Nanobody design against Topoisomerase I damage affected protein 2

The target was Topoisomerase I damage affected protein 2 from Triparma, or possibly one domain of it: MPPSSSAPDNSSCYNFPALIDFAESVIQDSIVNTLEGKEYDDKRVSTQTNSINSDISKQLSASCPNFKYLVSTLIVKTSEDKPANIVQSVGGTWTEGCDGVVDLTWESESMSCVVTVIGVLQ

The starting nanobody, numbered sequentially rather than by an antibody scheme, was: QVQLVESGGGLVQAGGSLRLSCAASGRTSTIHPTGWFRQAPGKEREFVAAINKIGDSTYYADSVKGRFTISRDNAKNTVYLQMNSLKPEDTAVYYCAASNLSGSSVSRERFYNYWGQGTQVTVSS

Every structure and binding outcome here was predicted by computer, and none was measured.

The first mutant changed glycine 103 to leucine and arginine 108 to serine in the nanobody's CDR3. Gly103 had grazed the target's Glu24, Asp103 and Leu104, while Arg108 had hydrogen-bonded to the target's Ser25 and Ser4 backbone. The modelled interaction was essentially unchanged, so the starting design remained the template. The leucine settled against the target's Leu104, but the serine found no steady partner, and gain and loss may have cancelled.

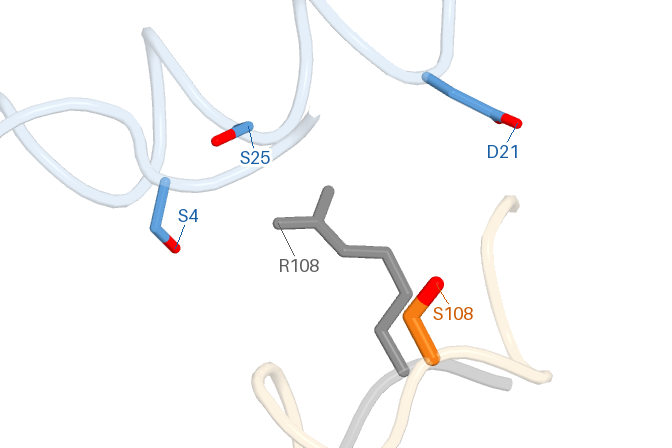
Arginine 108 to serine near the target's Ser4, Asp21 and Ser25, with the old side chain gray, the new one orange and target residues blue. Each close-up shows one of several predicted models, with close polar atoms joined by dashes; the discussion ignores those that don't recur across predictions.

Next, asparagine 100 in CDR3 went to phenylalanine. Asn100 had lain against the target's strand at Glu107, hydrogen-bonding to its backbone through both main chain and side chain. This was predicted to diminish binding sharply. The mutant could not be placed reliably, perhaps because a bulky ring cannot replace the amide's hydrogen bond.

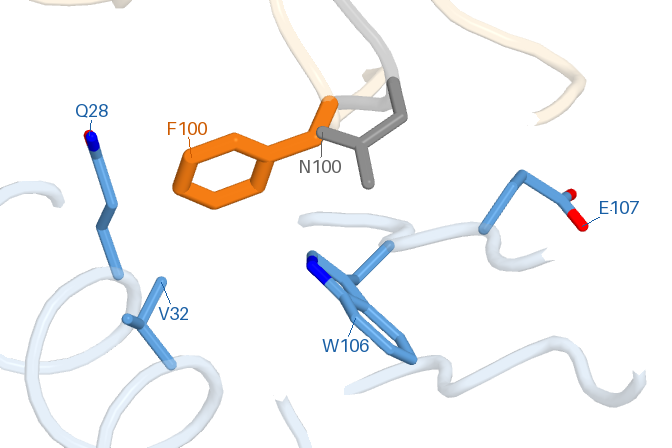
Asparagine 100 to phenylalanine, with the target's Gln28, Val32, Trp106 and Glu107.

Arginine 27 to lysine in CDR1 was paired with serine 105 to threonine in CDR3. Arg27 had touched the target's Glu80 and formed a salt bridge with its Glu109; Ser105 had hydrogen-bonded to the target's Glu24. The mutant was expected to be a weaker binder. Its position was uncertain, leaving no contacts to explain why such conservative changes were costly.

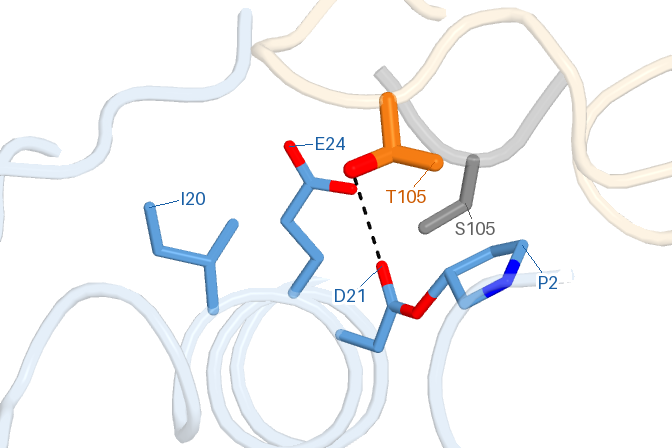
Serine 105 to threonine, with the target's Pro2, Ile20, Asp21 and Glu24.

Another mutant changed serine 104 to glutamate and phenylalanine 111 to asparagine, both in CDR3. Ser104 had bonded to the target's helical Glu24 through backbone and hydroxyl, while Phe111 had brushed the target's Gln28 and Leu104. The modelled interaction got weaker. No dependable complex emerged; repulsion between the glutamates is plausible, though losing the ring may also have mattered.

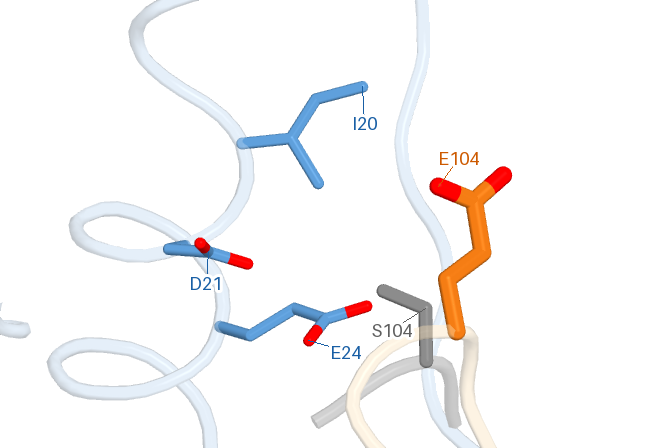
Serine 104 to glutamate, with the target's Ile20, Asp21 and Glu24.

Asparagine 100 to valine came with serine 102 to asparagine. The old residues had paired, backbone to backbone, with the target's Glu107 and Thr105 respectively. Together the changes were predicted to diminish binding. The docking was again uncertain. Valine lacks the amide, which could account for this, but the change at 102 was not tested separately.

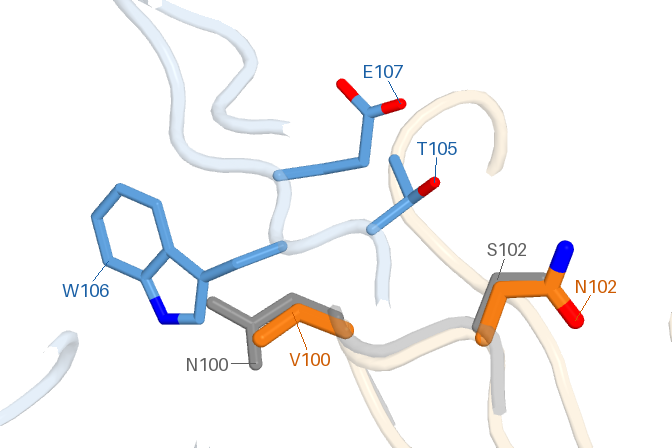
Asparagine 100 to valine and serine 102 to asparagine, with the target's Thr105, Trp106 and Glu107.

In CDR1, serine 29 went to tyrosine and threonine 30 to isoleucine. Ser29 had scarcely reached the target's Glu80, and Thr30 had rested on its Glu107. This mutant was expected to be a stronger binder and became the template. Tyr29 spread across the target's Ser79, Glu80 and Glu109, hydrogen-bonding to the Glu109 backbone, and Ile30 covered the target's Glu107 and Ser108. The nanobody's Arg108 also gained a salt bridge to the target's Asp21. The larger side chains probably filled space against the target's loops.

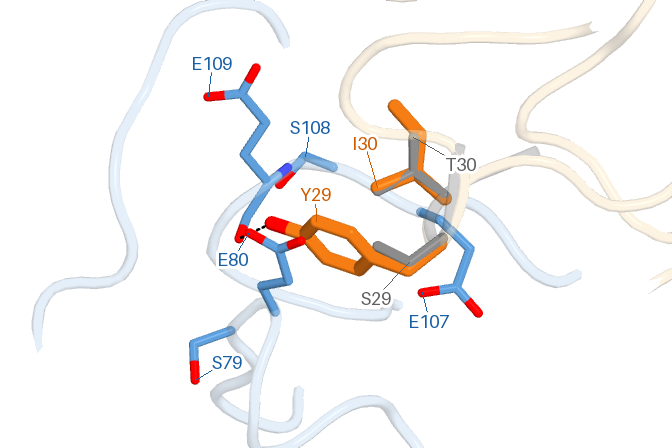
Serine 29 to tyrosine and threonine 30 to isoleucine, with the target's Ser79, Glu80, Glu107, Ser108 and Glu109.

Serine 102 to tyrosine was then combined with asparagine 113 to lysine in CDR3. Ser102 had made its backbone bond to the target's Thr105, whereas Asn113 had no lasting contact. The modelled interaction got stronger, and both changes were carried forward. Tyr102 kept the bond and laid its ring on that threonine, and Lys113 formed a salt bridge with the target's Glu36. Added surface, complementary charge or both could have been responsible.

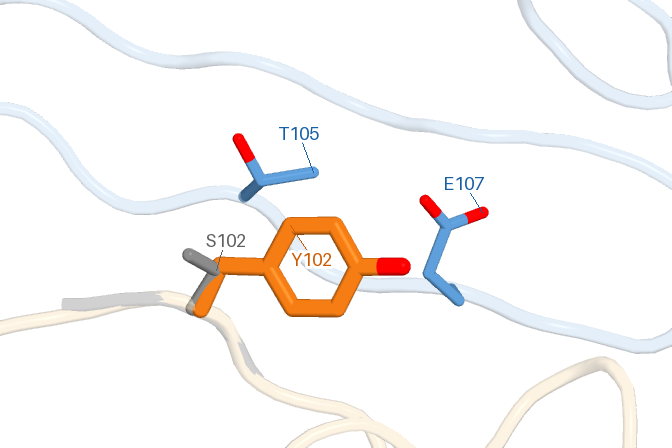
Serine 102 to tyrosine, with the target's Thr105 and Glu107.

Asparagine 100 to isoleucine was tried alone, at the residue bonded to the target's Glu107 backbone. The result was expected to be a much weaker binder. It had no trustworthy placement. With branched and aromatic replacements faring alike, the missing amide seemed the likeliest cause.

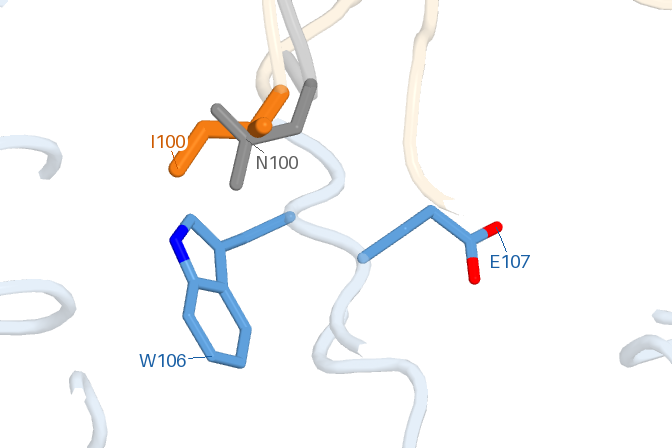
Asparagine 100 to isoleucine, with the target's Trp106 and Glu107.

Arginine 27 to serine replaced the side chain that lay against the target's Glu109 and formed a salt bridge with it. The change was predicted to boost binding and joined the template. Ser27 still touched that glutamate, now through a hydrogen bond. An exposed salt bridge often contributes little, and a short side chain may have fitted more easily beside the nanobody's Tyr29.

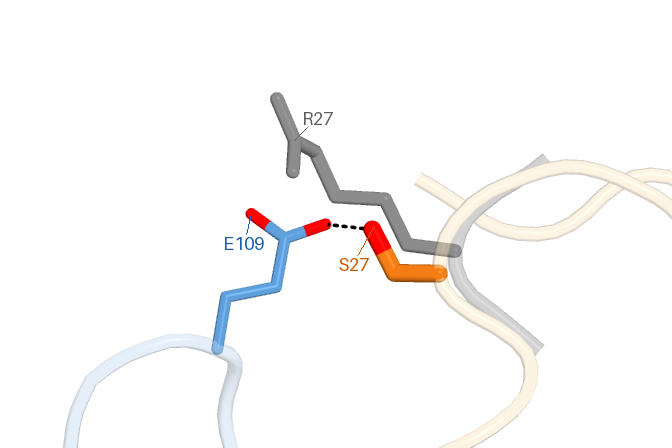
Arginine 27 to serine, with the target's Glu109.

Arginine 108 was then changed to histidine. In this template, Arg108 had leaned on the target's Asp21 and hydrogen-bonded to its backbone and to the target's Ser5. The modelled interaction got far weaker. His108 only skimmed those residues, and the nanobody's Phe111 lost contact with the target's Leu104. Lost reach may have contributed, but serine had been tolerated here alongside Leu103 in the starting design, so the cost may depend on context or on histidine itself.

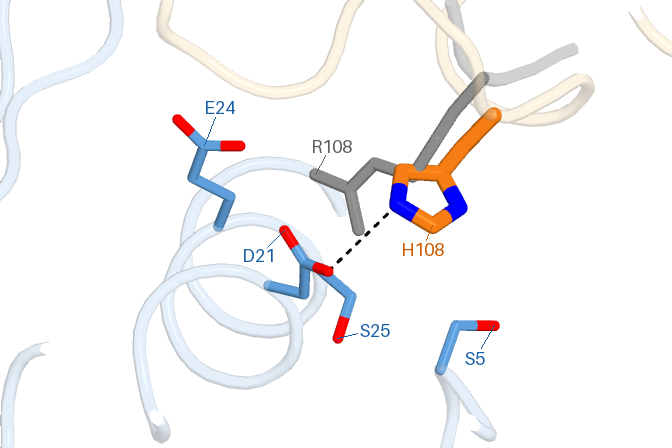
Arginine 108 to histidine, with the target's Ser5, Asp21, Glu24 and Ser25.

Asparagine 100 to alanine and serine 104 to arginine altered the residues bonded to the target's Glu107 and Glu24, respectively. Binding was predicted to diminish greatly. No reliable arrangement was found. Losing the amide might have been enough, so the arginine's own effect remained unknown.

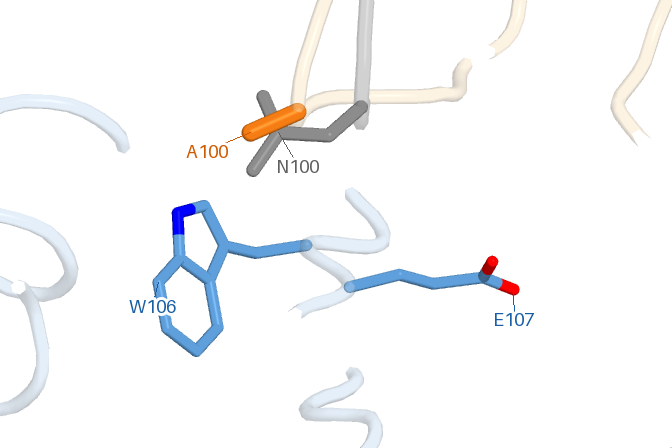
Asparagine 100 to alanine, with the target's Trp106 and Glu107.

Tyrosine 29 to histidine accompanied serine 104 to aspartate. Tyr29 had spanned the target's Ser79, Glu80 and Glu109, and Ser104 had bonded to its Glu24. This mutant was expected to be a weaker binder. His29 retained only the Glu80 contact, while Asp104 lost the hydrogen bonds, as might happen when acids meet. Either loss could explain the outcome.

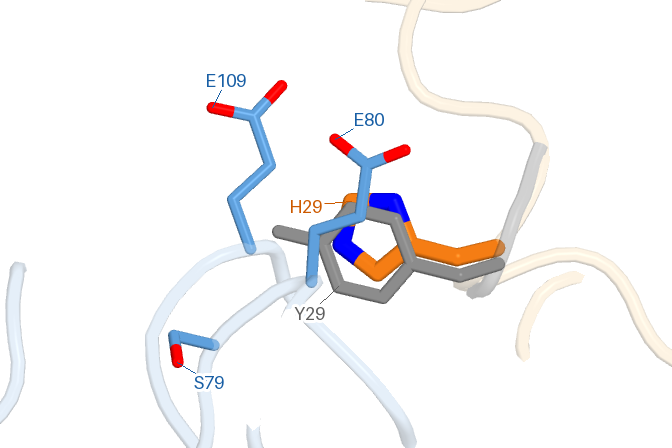
Tyrosine 29 to histidine, with the target's Ser79, Glu80 and Glu109.

Glycine 103 to aspartate put a side chain where the nanobody had only glanced off the target's Glu24, Asp103 and Leu104. The modelled interaction became much weaker. The complex could not be modelled with confidence. Since leucine had been accommodated earlier, negative charge between the target's acids was a likelier problem than size.

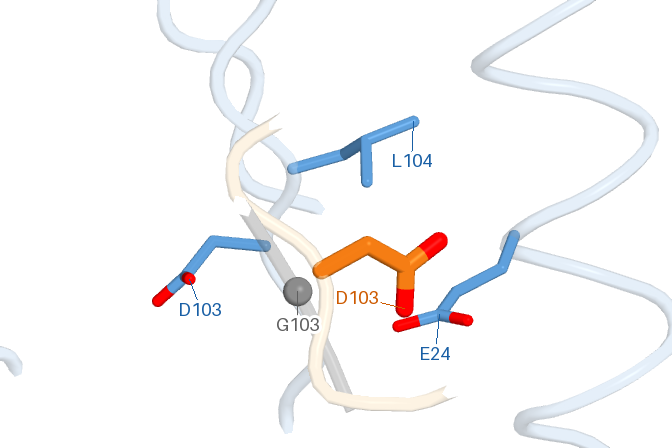
Glycine 103 to aspartate, laid onto the earlier design's pose, with the target's Glu24, Asp103 and Leu104.

Serine 27 to arginine and tyrosine 29 to serine restored the starting residues there. Ser27 had hydrogen-bonded to the target's Glu109, and Tyr29 had covered that residue and the target's Ser79 and Glu80. The pair was predicted to diminish binding substantially. Arg27 regained its salt bridge, but Ser29 managed only a hydrogen bond to the target's Glu80. Arginine had already been the poorer option at 27, and losing the ring probably added to the cost.

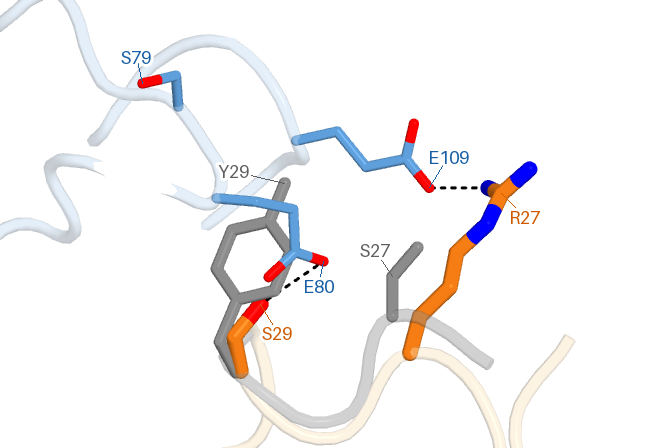
Serine 27 to arginine and tyrosine 29 to serine, with the target's Ser79, Glu80 and Glu109.

Tyrosine 29 to histidine was also paired with lysine 113 to asparagine. Tyr29 had lain across the target's Ser79, Glu80 and Glu109, and Lys113 had engaged its Glu36. A weaker binder was expected. His29 again reached only Glu80 on the target, and Asn113 had no steady partner. Both losses probably counted, though their shares could not be separated.

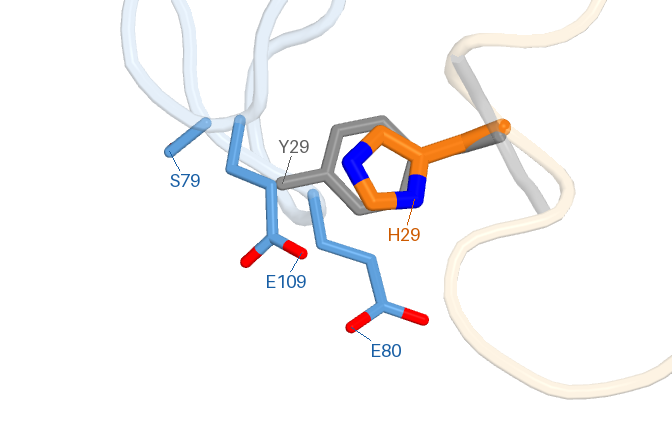
Tyrosine 29 to histidine, with the target's Ser79, Glu80 and Glu109.

Proline 33 to leucine in CDR1 came with arginine 110 to lysine in CDR3. Pro33 had no persistent target contact. Arg110 had touched the target's Ser4 and Ser25, hydrogen-bonded to its Ser4 and Gln28, and formed a salt bridge with its Asp29. The changes were predicted to boost binding, making this the template. Lys110 kept the salt bridge and a backbone bond to the target's Gln28, rested against that residue, and hydrogen-bonded to the target's Ser25. Leu33 stayed clear of the target. Lysine may have suited the helix better, or leucine may have acted indirectly through loop shape.

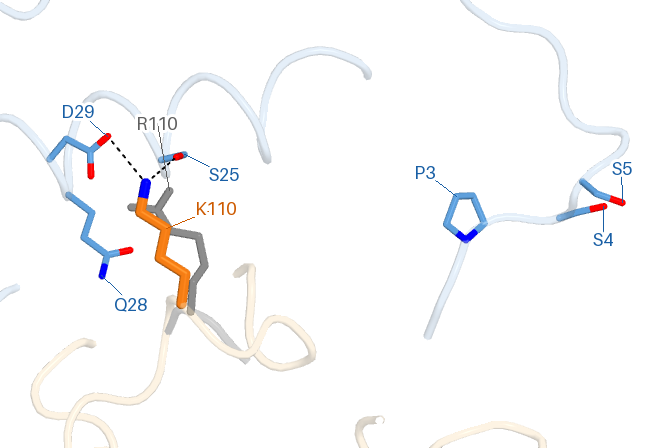
Arginine 110 to lysine, with the target's Pro3, Ser4, Ser5, Ser25, Gln28 and Asp29.

Leucine 101 to isoleucine was combined with phenylalanine 111 to glycine in CDR3. Leu101 had nestled among the target's Gln28, Leu104 and Trp106, and Phe111 had lightly touched its Glu24, Gln28 and Leu104. The modelled interaction got weaker. Ile101 kept the same neighbors, but the nanobody's Ile30, Ser104 and Ser105 lost contacts with the target's Glu107, Glu24 and Asp21, respectively, although its Arg108 gained a bond to the target's Gln28. The ring may have braced CDR3, though isoleucine's different shape could also have shifted it.

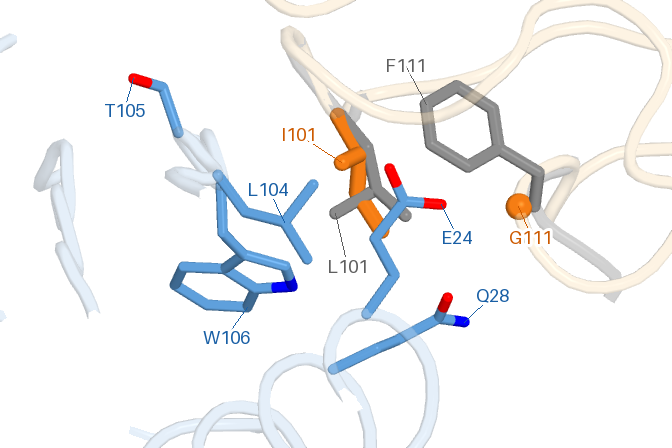
Leucine 101 to isoleucine and phenylalanine 111 to glycine, with the target's Glu24, Gln28, Leu104, Thr105 and Trp106.

The best design carried Ser27, Tyr29, Ile30, Leu33, Tyr102, Lys110 and Lys113. It was expected to be a far stronger binder than the start, with a confidently modelled interface. Its sequence was: QVQLVESGGGLVQAGGSLRLSCAASGSTYIIHLTGWFRQAPGKEREFVAAINKIGDSTYYADSVKGRFTISRDNAKNTVYLQMNSLKPEDTAVYYCAASNLYGSSVSREKFYKYWGQGTQVTVSS

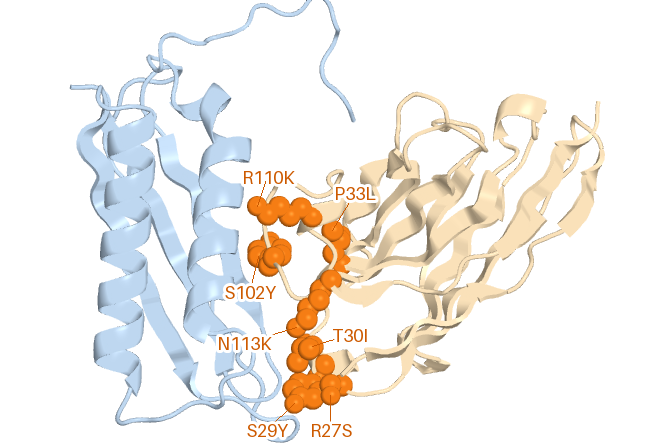
The final complex, with the target pale blue, the nanobody pale orange and side chains differing from the start as orange spheres.

For this acidic surface, the predictions favored a CDR3 that paired with the target's strand, using Asn100 at Glu107 and the Tyr102 backbone at Thr105, with hydrophobic Leu101 against the target's Leu104 and Trp106. Along the target's helix, they favored small hydroxyl-bearing Ser104 and Ser105 at Glu24, and positive Lys110 at Asp29, with Lys113 reaching the target's loop at Glu36. In CDR1, they favored small, polar Ser27, broad, aromatic Tyr29 and hydrophobic Ile30 against the target's loops around Glu80 and Glu109, with His32 bonding to its Glu107. In the nanobody, they argued against replacing Asn100, placing an acid at 103, or using histidine at 108. Less certainly, since these changes came in pairs, they disfavored acids at 104, smaller residues at 29 and removing Phe111.